# Fitting a helical minibinder to a ubiquitin-fold protein

The surface covered by this binder is a stretch of beta sheet, with loops at its edges, on a membrane-anchored ubiquitin-fold protein from land plants. It presents nonpolar side chains alongside several basic ones.

Target sequence: MAGQDSIELKFRLSDGSDIGPSKYSPSTTVATLKEKILAQWPKEKENGPRTVNDLKLINAGKVLENNRTLAESRLPLELPGGVITMHVVVRPPLSDKNNDKPQNDSPNNARCSCTIL

Starting 78-residue minibinder: PWKRMIRMMMRYIRRIAKRMLKNSSPEDYEQLDEIFDVFEEYFDEMLEEAGEPSERIFNFIRFFLEILIEFLRARLGQ

A model of the two together, with the target as the first chain:
């Protein structure tokens, strides 16, 4: 019996490139999809996601929830072609330049007998 | 200057999209607002780091519009 054997998905990135298409079981969760996308992310792209939490999957304007399966997400399957495009939004990775150094001195070094005794 | 124009464009497009969805369910408005909230947050971060317009910012605008058009087509029966 067919019907739910696989769903073919293509993941569109913000630079216009795609990951896939590939086939997935309807029982695959969104979290599992994000893990697969993270593992397949091209290394030559510098602004890739570091964790699953850096990814959002959007289809037909719906932000998909991690703990739902593809079947539960009710993808709009009105398709002669059979490939569903999902958009992958990646959290911008630019904050590491600013957050590492709010201040440069550490009071912990002062307990080496700089202040007392 | 150009960063403020992008922010104004986002607000204008949100208003147009809500007008196109008049008679839609409250859930559709919530999903529309969620899309805009995500992209406005990401634009704000990208624009704070940028000194001048870049291809990356234009690609992100195009990406956002693609998602928005897909949302509207799904809701308007196109």
């Amino acid at each position: 019996m067919a019907g739910q054997d696989s769903i073919e998905l293509k993941f569109r990135l913000s630079d216009g490139s795609d990951i896939g298409p590939s086939k997935y079981s309807p029982s695959t969760t969104v979290a599992t999809l994000k893990e697969k996308i993270l593992a397949q992310w091209p290394k030559e792209k510098e602004n890739g996601p570091r964790t699953v939490n850096d990814l959002k999957l959007i289809n037909a304007g719906k932000v998909l929830e991690n703990n739902r399966t593809l079947a539960e997400s009710r993808l709009p399957l009105e398709l002669p072609g059979g490939v569903i495009t999902m958009h992958v939004v990646v959290r911008p990775p630019l904050s590491d330049k600013n957050n590492d150094k709010p201040q440069n001195d550490s009071p912990n070094n002062a307990r080496c007998s700089c202040t007392i005794l | 200057p150009w960063k403020r124009m992008i922010r104004m464009m986002m607000r204008y497009i949100r208003r147009i999209a809500k007008r196109m969805l008049k008679n839609s369910s409250p859930e559709d408005y919530e999903q529309l607002d969620e899309i805009f909230d995500v992209f406005e947050e990401y634009f704000d971060e990208m624009l704070e780091e940028a000194g001048e317009p870049s291809e990356r910012i234009f690609n992100f605008i195009r990406f956002f519009l693609e998602i928005l058009i897909e949302f509207l087509r799904a809701r308007l029966g196109q």

Binder helix 2 runs from the target's Gly61 loop, past Val89, to the loop containing Pro92. Helix 3 lies over target Arg12, Ile58 and His87. All structures and outcomes here are predictions from a model, with no experimental test behind them. Each trial mutates the parent, meaning the best binder so far, and its mutations are kept only if they improve on it.

## The sheet and its bordering loops

Trial 1 changes tyrosine 42 to isoleucine, glutamate 66 to leucine, glutamate 70 to asparagine and alanine 74 to threonine. Binder Tyr42 covers target Val89 through Pro92, Glu66 pairs with target Arg12, and the others only graze the surface. Predicted affinity decreases. Ile42 reaches only target Arg91 and Pro92, and the salt bridge disappears; either loss may contribute.

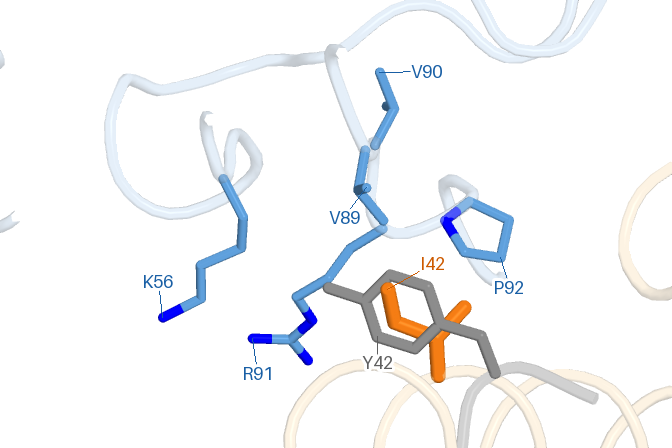
Tyrosine 42 to isoleucine, with the old side chain gray, the new one orange and target residues, including Val89 through Pro92, blue. The close-ups each come from a single predicted structure, whose polar contacts are dashed; the discussion ignores those that don't recur across predictions.

Trial 2 changes glutamate 34 to arginine, isoleucine 67 to serine, glutamate 70 to aspartate and phenylalanine 71 to histidine. On the target, Glu34 meets Val63, Ile67 meets Ile58 and His87, Glu70 skims His87, and Phe71 meets Gly61. The variant is inferior by the score. His71 gains a hydrogen bond to the target's Gly61 backbone, but Ser67 scarcely reaches the sheet, suggesting a cost in nonpolar packing.

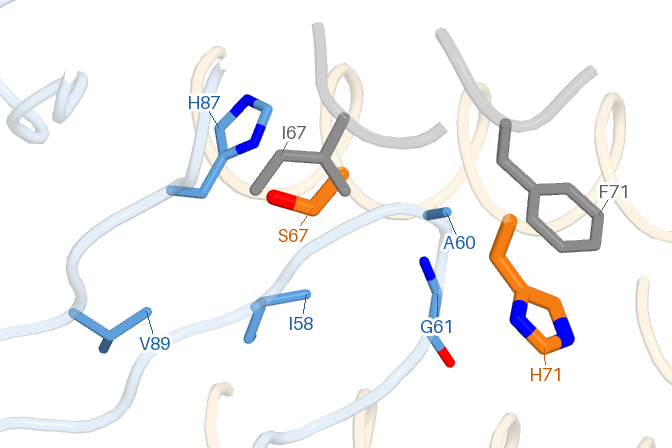
Phenylalanine 71 to histidine and isoleucine 67 to serine, with target Ile58, Gly61 and His87.

Trial 3 changes methionine 5 to arginine, tyrosine 29 to lysine, glutamate 49 to glutamine and glutamate 70 to aspartate. Only Glu49 has a substantial contact, with target Leu94. Computed binding goes up, and all four mutations enter the parent. Gln49 hydrogen-bonds to the backbone of target Pro93, while binder Glu66 loses its salt bridge. An amide can donate a hydrogen bond where a carboxylate cannot, a plausible benefit that this trial does not isolate.

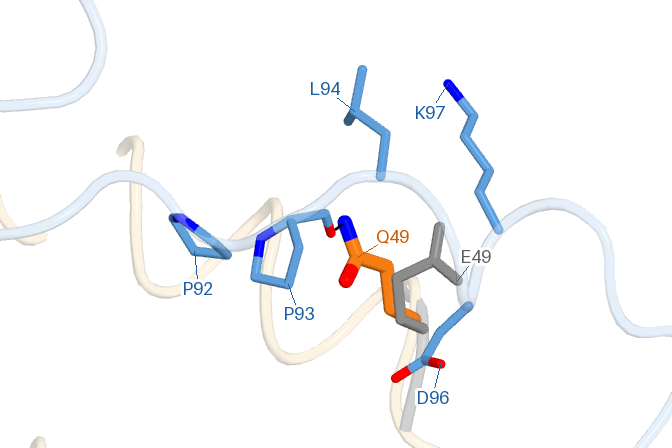
Glutamate 49 to glutamine near target Pro93 and Leu94, with the old binder laid onto the new pose.

Trial 4 changes glycine 51 to serine, in a binder loop with no stable target contact. The mutation is predicted to be neutral and is not kept. Serine makes no lasting contact either.

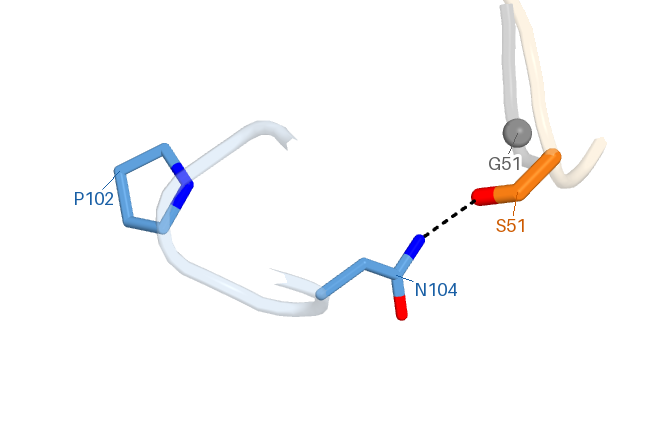
Glycine 51 to serine, with target Pro102 and Asn104.

## The strands bearing Ile58, His87 and Val89

Trial 5 changes isoleucine 67 to leucine, over target Ile58 and His87. Predicted affinity decreases sharply. Leucine keeps both partners, but binder Glu41 and Glu45 lose salt bridges to target Arg91, and Met46 leaves target Pro92, although new contacts form elsewhere. Moving a side-chain branch by one carbon may alter how the helices sit.

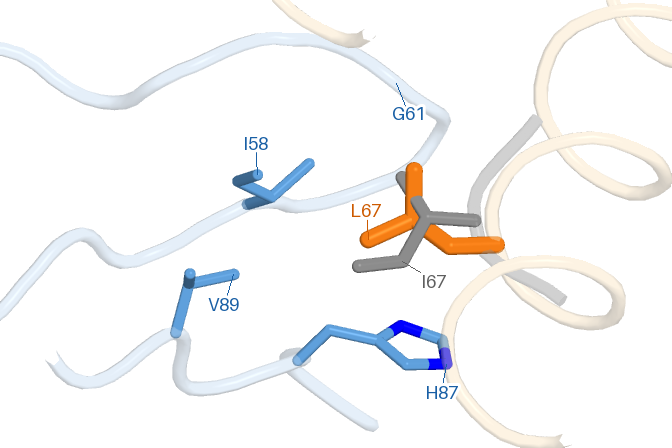
Isoleucine 67 to leucine, with target Ile58 and His87.

Trial 6 combines isoleucine 67 to tyrosine, at the same site, with glutamate 45 to aspartate, where the parent touches target Arg91 and Pro92. By the model, this variant is far less likely to bind. No reliable pose emerges, possibly because the ring crowds the sheet.

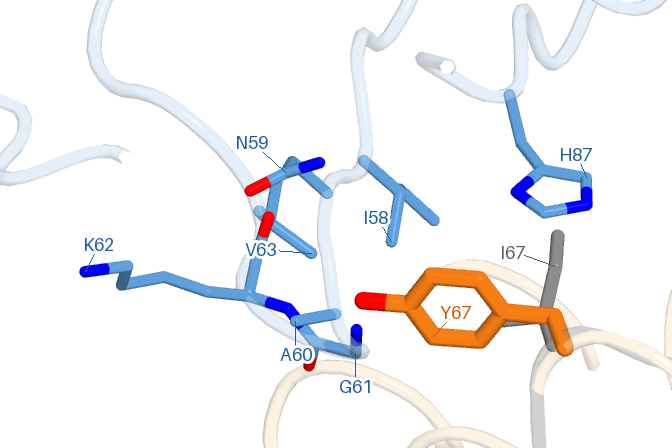
Isoleucine 67 to tyrosine near target Ile58 and His87, with the variant laid onto the parent's pose.

Trial 7 changes isoleucine 35 to tyrosine, tyrosine 42 to phenylalanine, methionine 46 to tryptophan and phenylalanine 63 to asparagine. Ile35 touches target Gly61, Tyr42 and Met46 share target Pro92, and Phe63 spans target Arg12 to Ser14 and His87 to Val89. Computed binding goes down steeply, and the binder cannot be placed with confidence. Losing the broad Phe63 contact is one candidate cause among several.

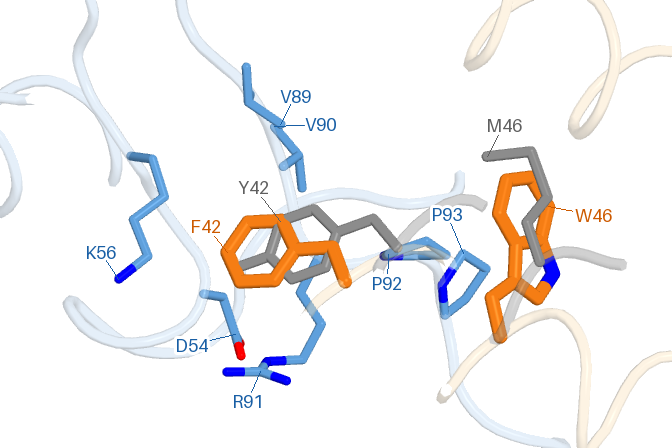
Tyrosine 42 to phenylalanine and methionine 46 to tryptophan, with target Val89 through Pro93.

## From the target's Gly61 loop across the sheet

Trial 8 changes glutamate 34 to aspartate and glutamate 66 to leucine. The first rests on target Val63, and the second brushes target Arg12 and His87. The pair is predicted to be deleterious. Asp34 keeps its partner, but Leu66 disengages and binder Phe63 loses target Arg12. The same happens in trial 1, hinting that Glu66 supports that contact.

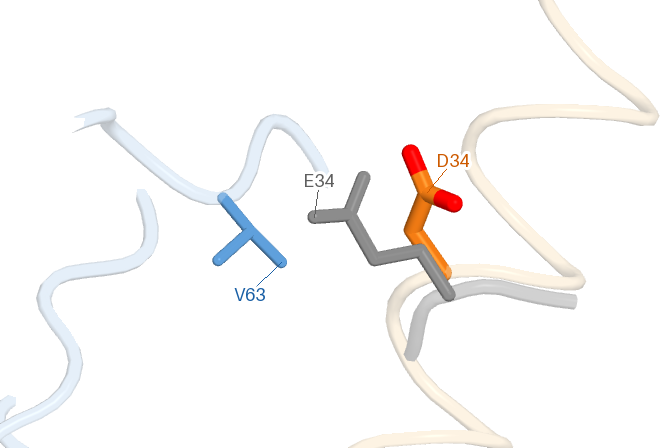
Glutamate 34 to aspartate, with target Val63.

Trial 9 changes glutamate 34 to lysine and phenylalanine 71 to tyrosine, at target Val63 and Gly61 respectively. Predicted affinity decreases. Tyr71 adds contact with target Ala60, but binder Arg75 loses its hydrogen bond to that residue's backbone, and Lys34 comes away. These losses may outweigh the extra packing.

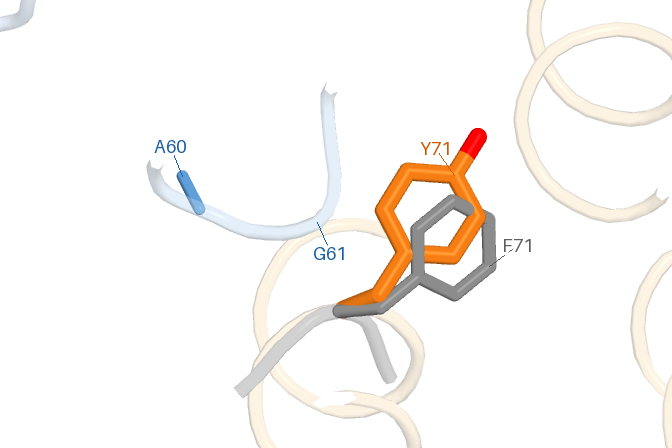
Phenylalanine 71 to tyrosine, with target Ala60 and Gly61.

Trial 10 changes isoleucine 67 to tryptophan, against target Ile58 and His87. The result is far inferior by the score, with no dependable pose. The large indole probably cannot fit between helix and sheet.

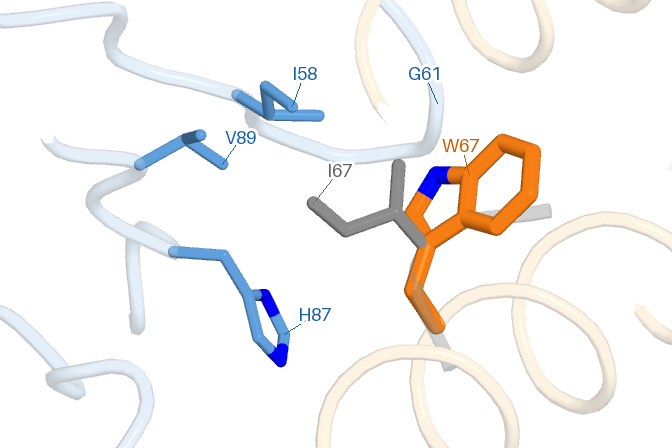
Isoleucine 67 to tryptophan, with target Ile58, His87 and Val89.

Trial 11 changes arginine 56 to histidine, at a position that grazes target Asn47 and Pro93. Computed binding is essentially unchanged, so the parent stays. His56 has no steady partner, while binder Gln49 gains a hydrogen bond to the target's Ser95 backbone. The arginine's light contacts appear dispensable.

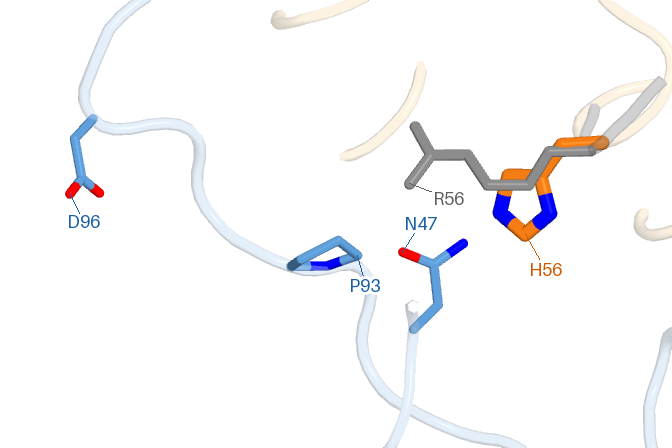
Arginine 56 to histidine, with target Asn47 and Pro93.

Trial 12 changes phenylalanine 63 to tyrosine, where the ring straddles the target's Arg12 and Val88 strands. The added hydroxyl is predicted to be deleterious. Tyr63 hydrogen-bonds to the backbone of both residues but stops packing against target Arg12 and Val89. The new bonds may not repay the lost packing and the cost of taking a hydroxyl out of water.

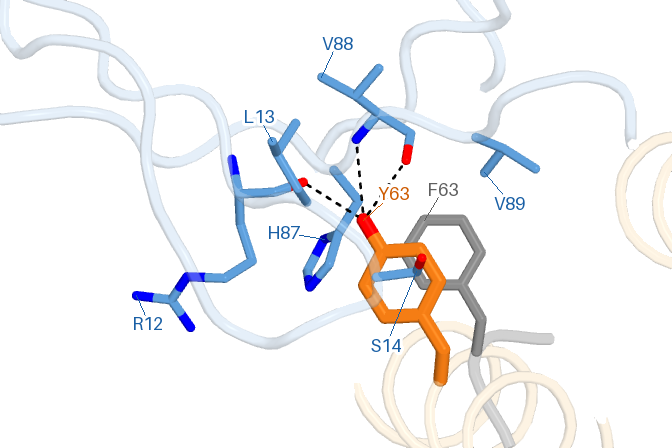
Phenylalanine 63 to tyrosine, with target Arg12, Val88 and Val89.

Trial 13 changes glutamate 41 to leucine, glutamine 49 to histidine, asparagine 59 to glutamate and isoleucine 67 to glutamate. On the target, the original residues respectively pair with Arg91, bond to Pro93, skim Ser14 and Asp15, and cover Ile58 and His87. Predicted affinity decreases greatly, and the pose becomes uncertain. Burying a charge at position 67 is a likely contributor.

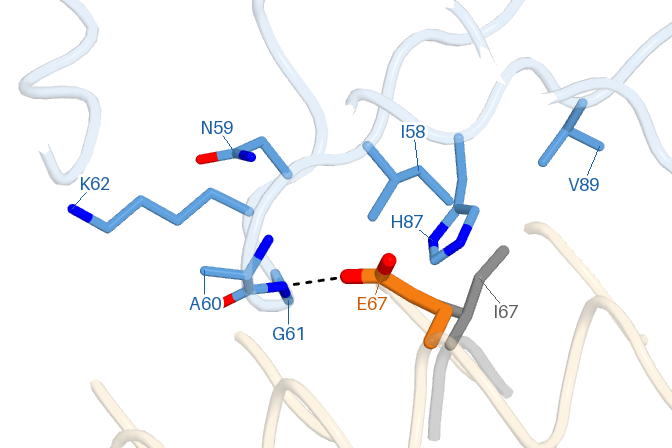
Isoleucine 67 to glutamate, with target Ile58 and His87.

## The target's Pro92 loop and adjoining surface

Trial 14 changes glutamate 48 to arginine, at a position without a steady target contact. The variant is superior by the score and becomes the parent. Arg48 only brushes target Ser95, Asn98 and Asn99, and binder Glu45 loses its salt bridge to target Arg91. These contacts do not explain the gain.

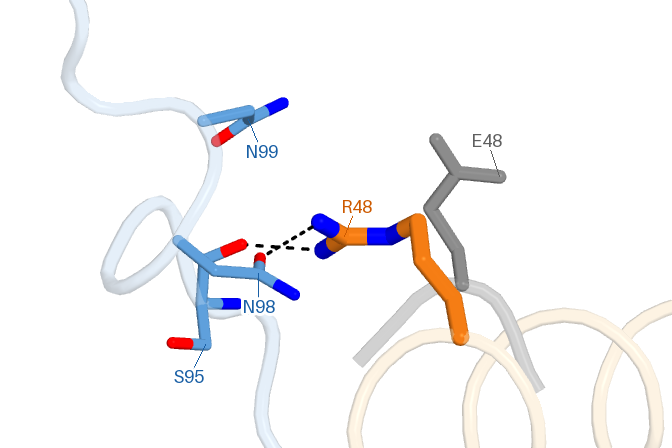
Glutamate 48 to arginine, with target Ser95, Asn98 and Asn99.

Trial 15 changes tyrosine 42 to lysine, isoleucines 67 and 69 to alanine, and phenylalanine 71 to methionine. Ile69 has no target partner; the others cover the target's Val89 to Pro92 segment, Ile58 and His87, and Gly61. Computed binding goes down. The pose shifts, Lys42 gives up target Arg91 and Pro92, and Ala67 misses target Ile58. Thinner packing may be responsible.

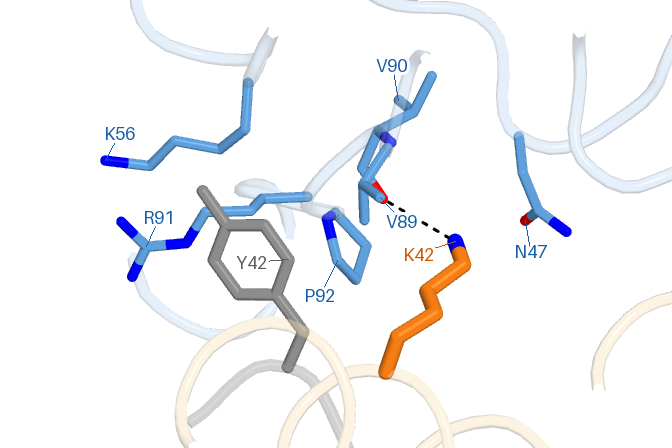
Tyrosine 42 to lysine, with target Val89 through Pro92.

Trial 16 changes phenylalanine 39 to valine, phenylalanine 63 to methionine, glutamate 66 to arginine and isoleucine 67 to valine. Phe39 rests on target Val89, and the others surround target His87. The combination is predicted to be strongly deleterious. Val39 loses contact, Met63 retains only target Ser14 and Val89, and Val67 only target His87. Shrinking these side chains together probably leaves the sheet poorly covered.

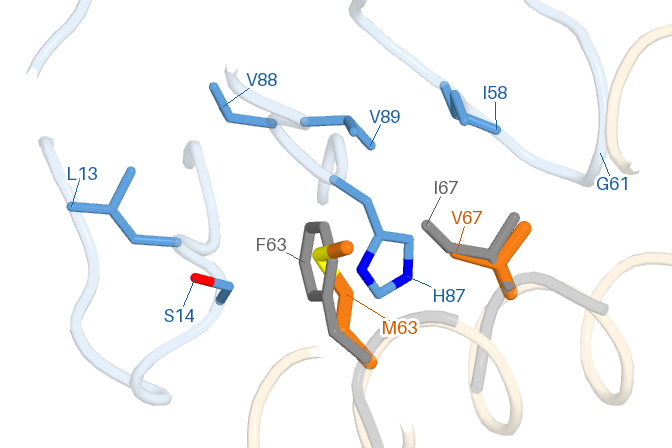
Phenylalanine 63 to methionine and isoleucine 67 to valine, with target Ile58, His87 and Val89.

Trial 17 changes methionine 46 to tryptophan, glutamine 49 to phenylalanine, arginine 56 to lysine and phenylalanine 71 to aspartate. The first three border the target's Pro92 loop, and Phe71 meets target Gly61. The model rates this variant less likely to bind. Trp46 and Phe49 reach target Asn47, and Lys56 pairs with target Glu46, but binder Ile67 loses target Ile58, and hydrogen bonds to target Ala60 and Pro93 vanish. The added contacts apparently fail to compensate.

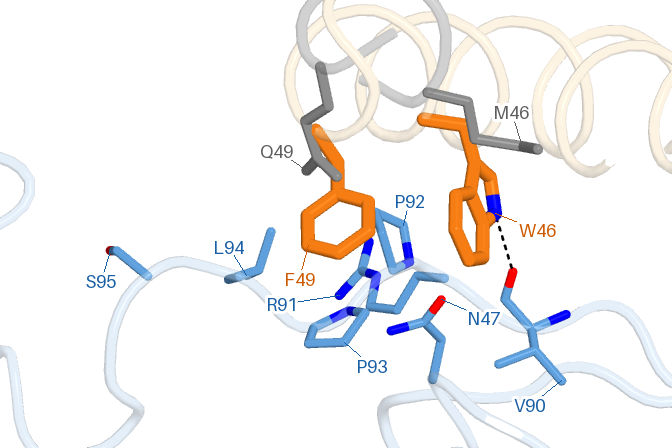
Methionine 46 to tryptophan and glutamine 49 to phenylalanine, with target Asn47, Pro92 and Pro93.

Trial 18 changes glutamate 45 to valine and phenylalanine 71 to leucine, at target Pro92 and Gly61 respectively. Predicted affinity increases, and both mutations join the parent. Each keeps its partner, Val45 adds target Leu94, and binder Ile35 gains target Ile58. A better nonpolar fit is plausible, though neither mutation can be credited alone.

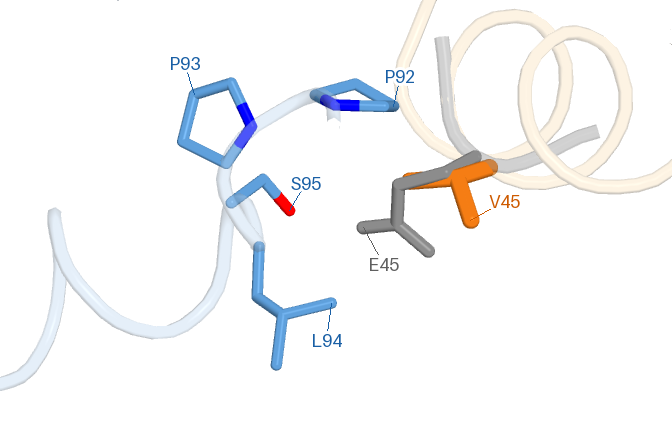
Glutamate 45 to valine, with target Pro92 and Leu94.

Trial 19 changes glutamine 49 to arginine and leucine 71 to methionine, where the parent bonds to target Pro93 and rests on target Gly61. The pair is predicted to be neutral and is not kept. Met71 preserves its contact, while Arg49 loses the hydrogen bond, suggesting that this bond is not essential.

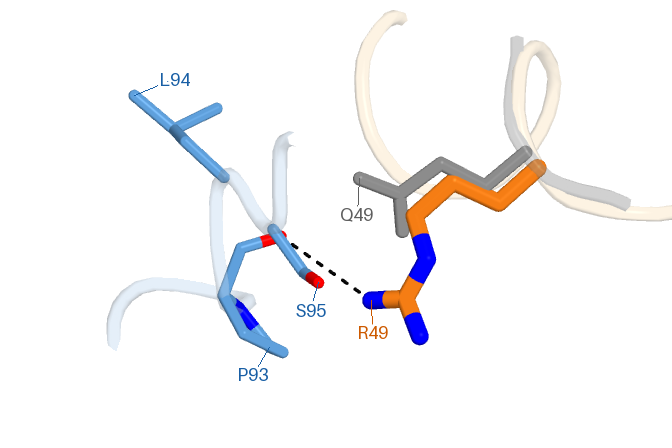
Glutamine 49 to arginine, with target Pro93 through Ser95.

## The interface as a whole

The best design comes from trial 18. It carries Arg5, Lys29, Val45, Arg48, Gln49, Asp70 and Leu71, has a confidently predicted interface, and is far superior to the start by the score.

Final sequence: PWKRRIRMMMRYIRRIAKRMLKNSSPEDKEQLDEIFDVFEEYFDVMLRQAGEPSERIFNFIRFFLEILIDLLRARLGQ

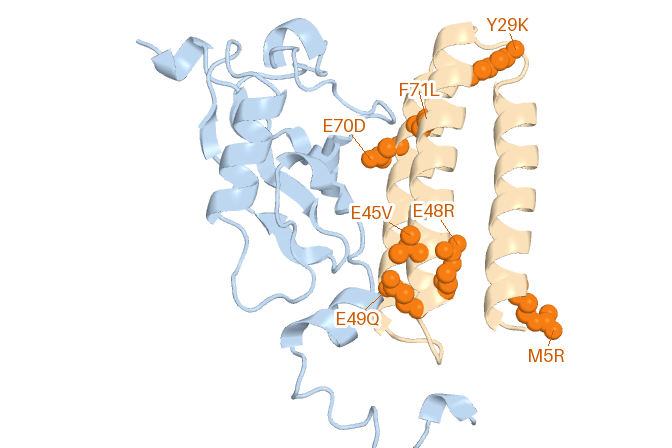
The final complex, with the target pale blue, the binder pale orange and side chains that differ from the start as orange spheres.

The predictions favor a closely fitted nonpolar center: binder Phe63 across the target's Arg12 and Val88 strands, and Ile67 on target Ile58 and His87. Single mutations support both choices. They argue against a hydroxyl on the ring at 63, and against bulk or even altered branching at 67. Small or charged residues at 67 also fare poorly, though they are tried only in combinations.

Around that center, where the evidence is mostly from grouped mutations, the favored binder has aromatic Phe39 and Tyr42 over target Val89, nonpolar Val45 and Met46 on target Pro92, and aliphatic Ile35 and Leu71 at target Gly61. At the rim it keeps Glu34 and Glu66, prefers arginine to glutamate at 48, and uses Gln49 for an apparently replaceable hydrogen bond. The predictions discourage giving up central packing in exchange for extra polar or peripheral contacts.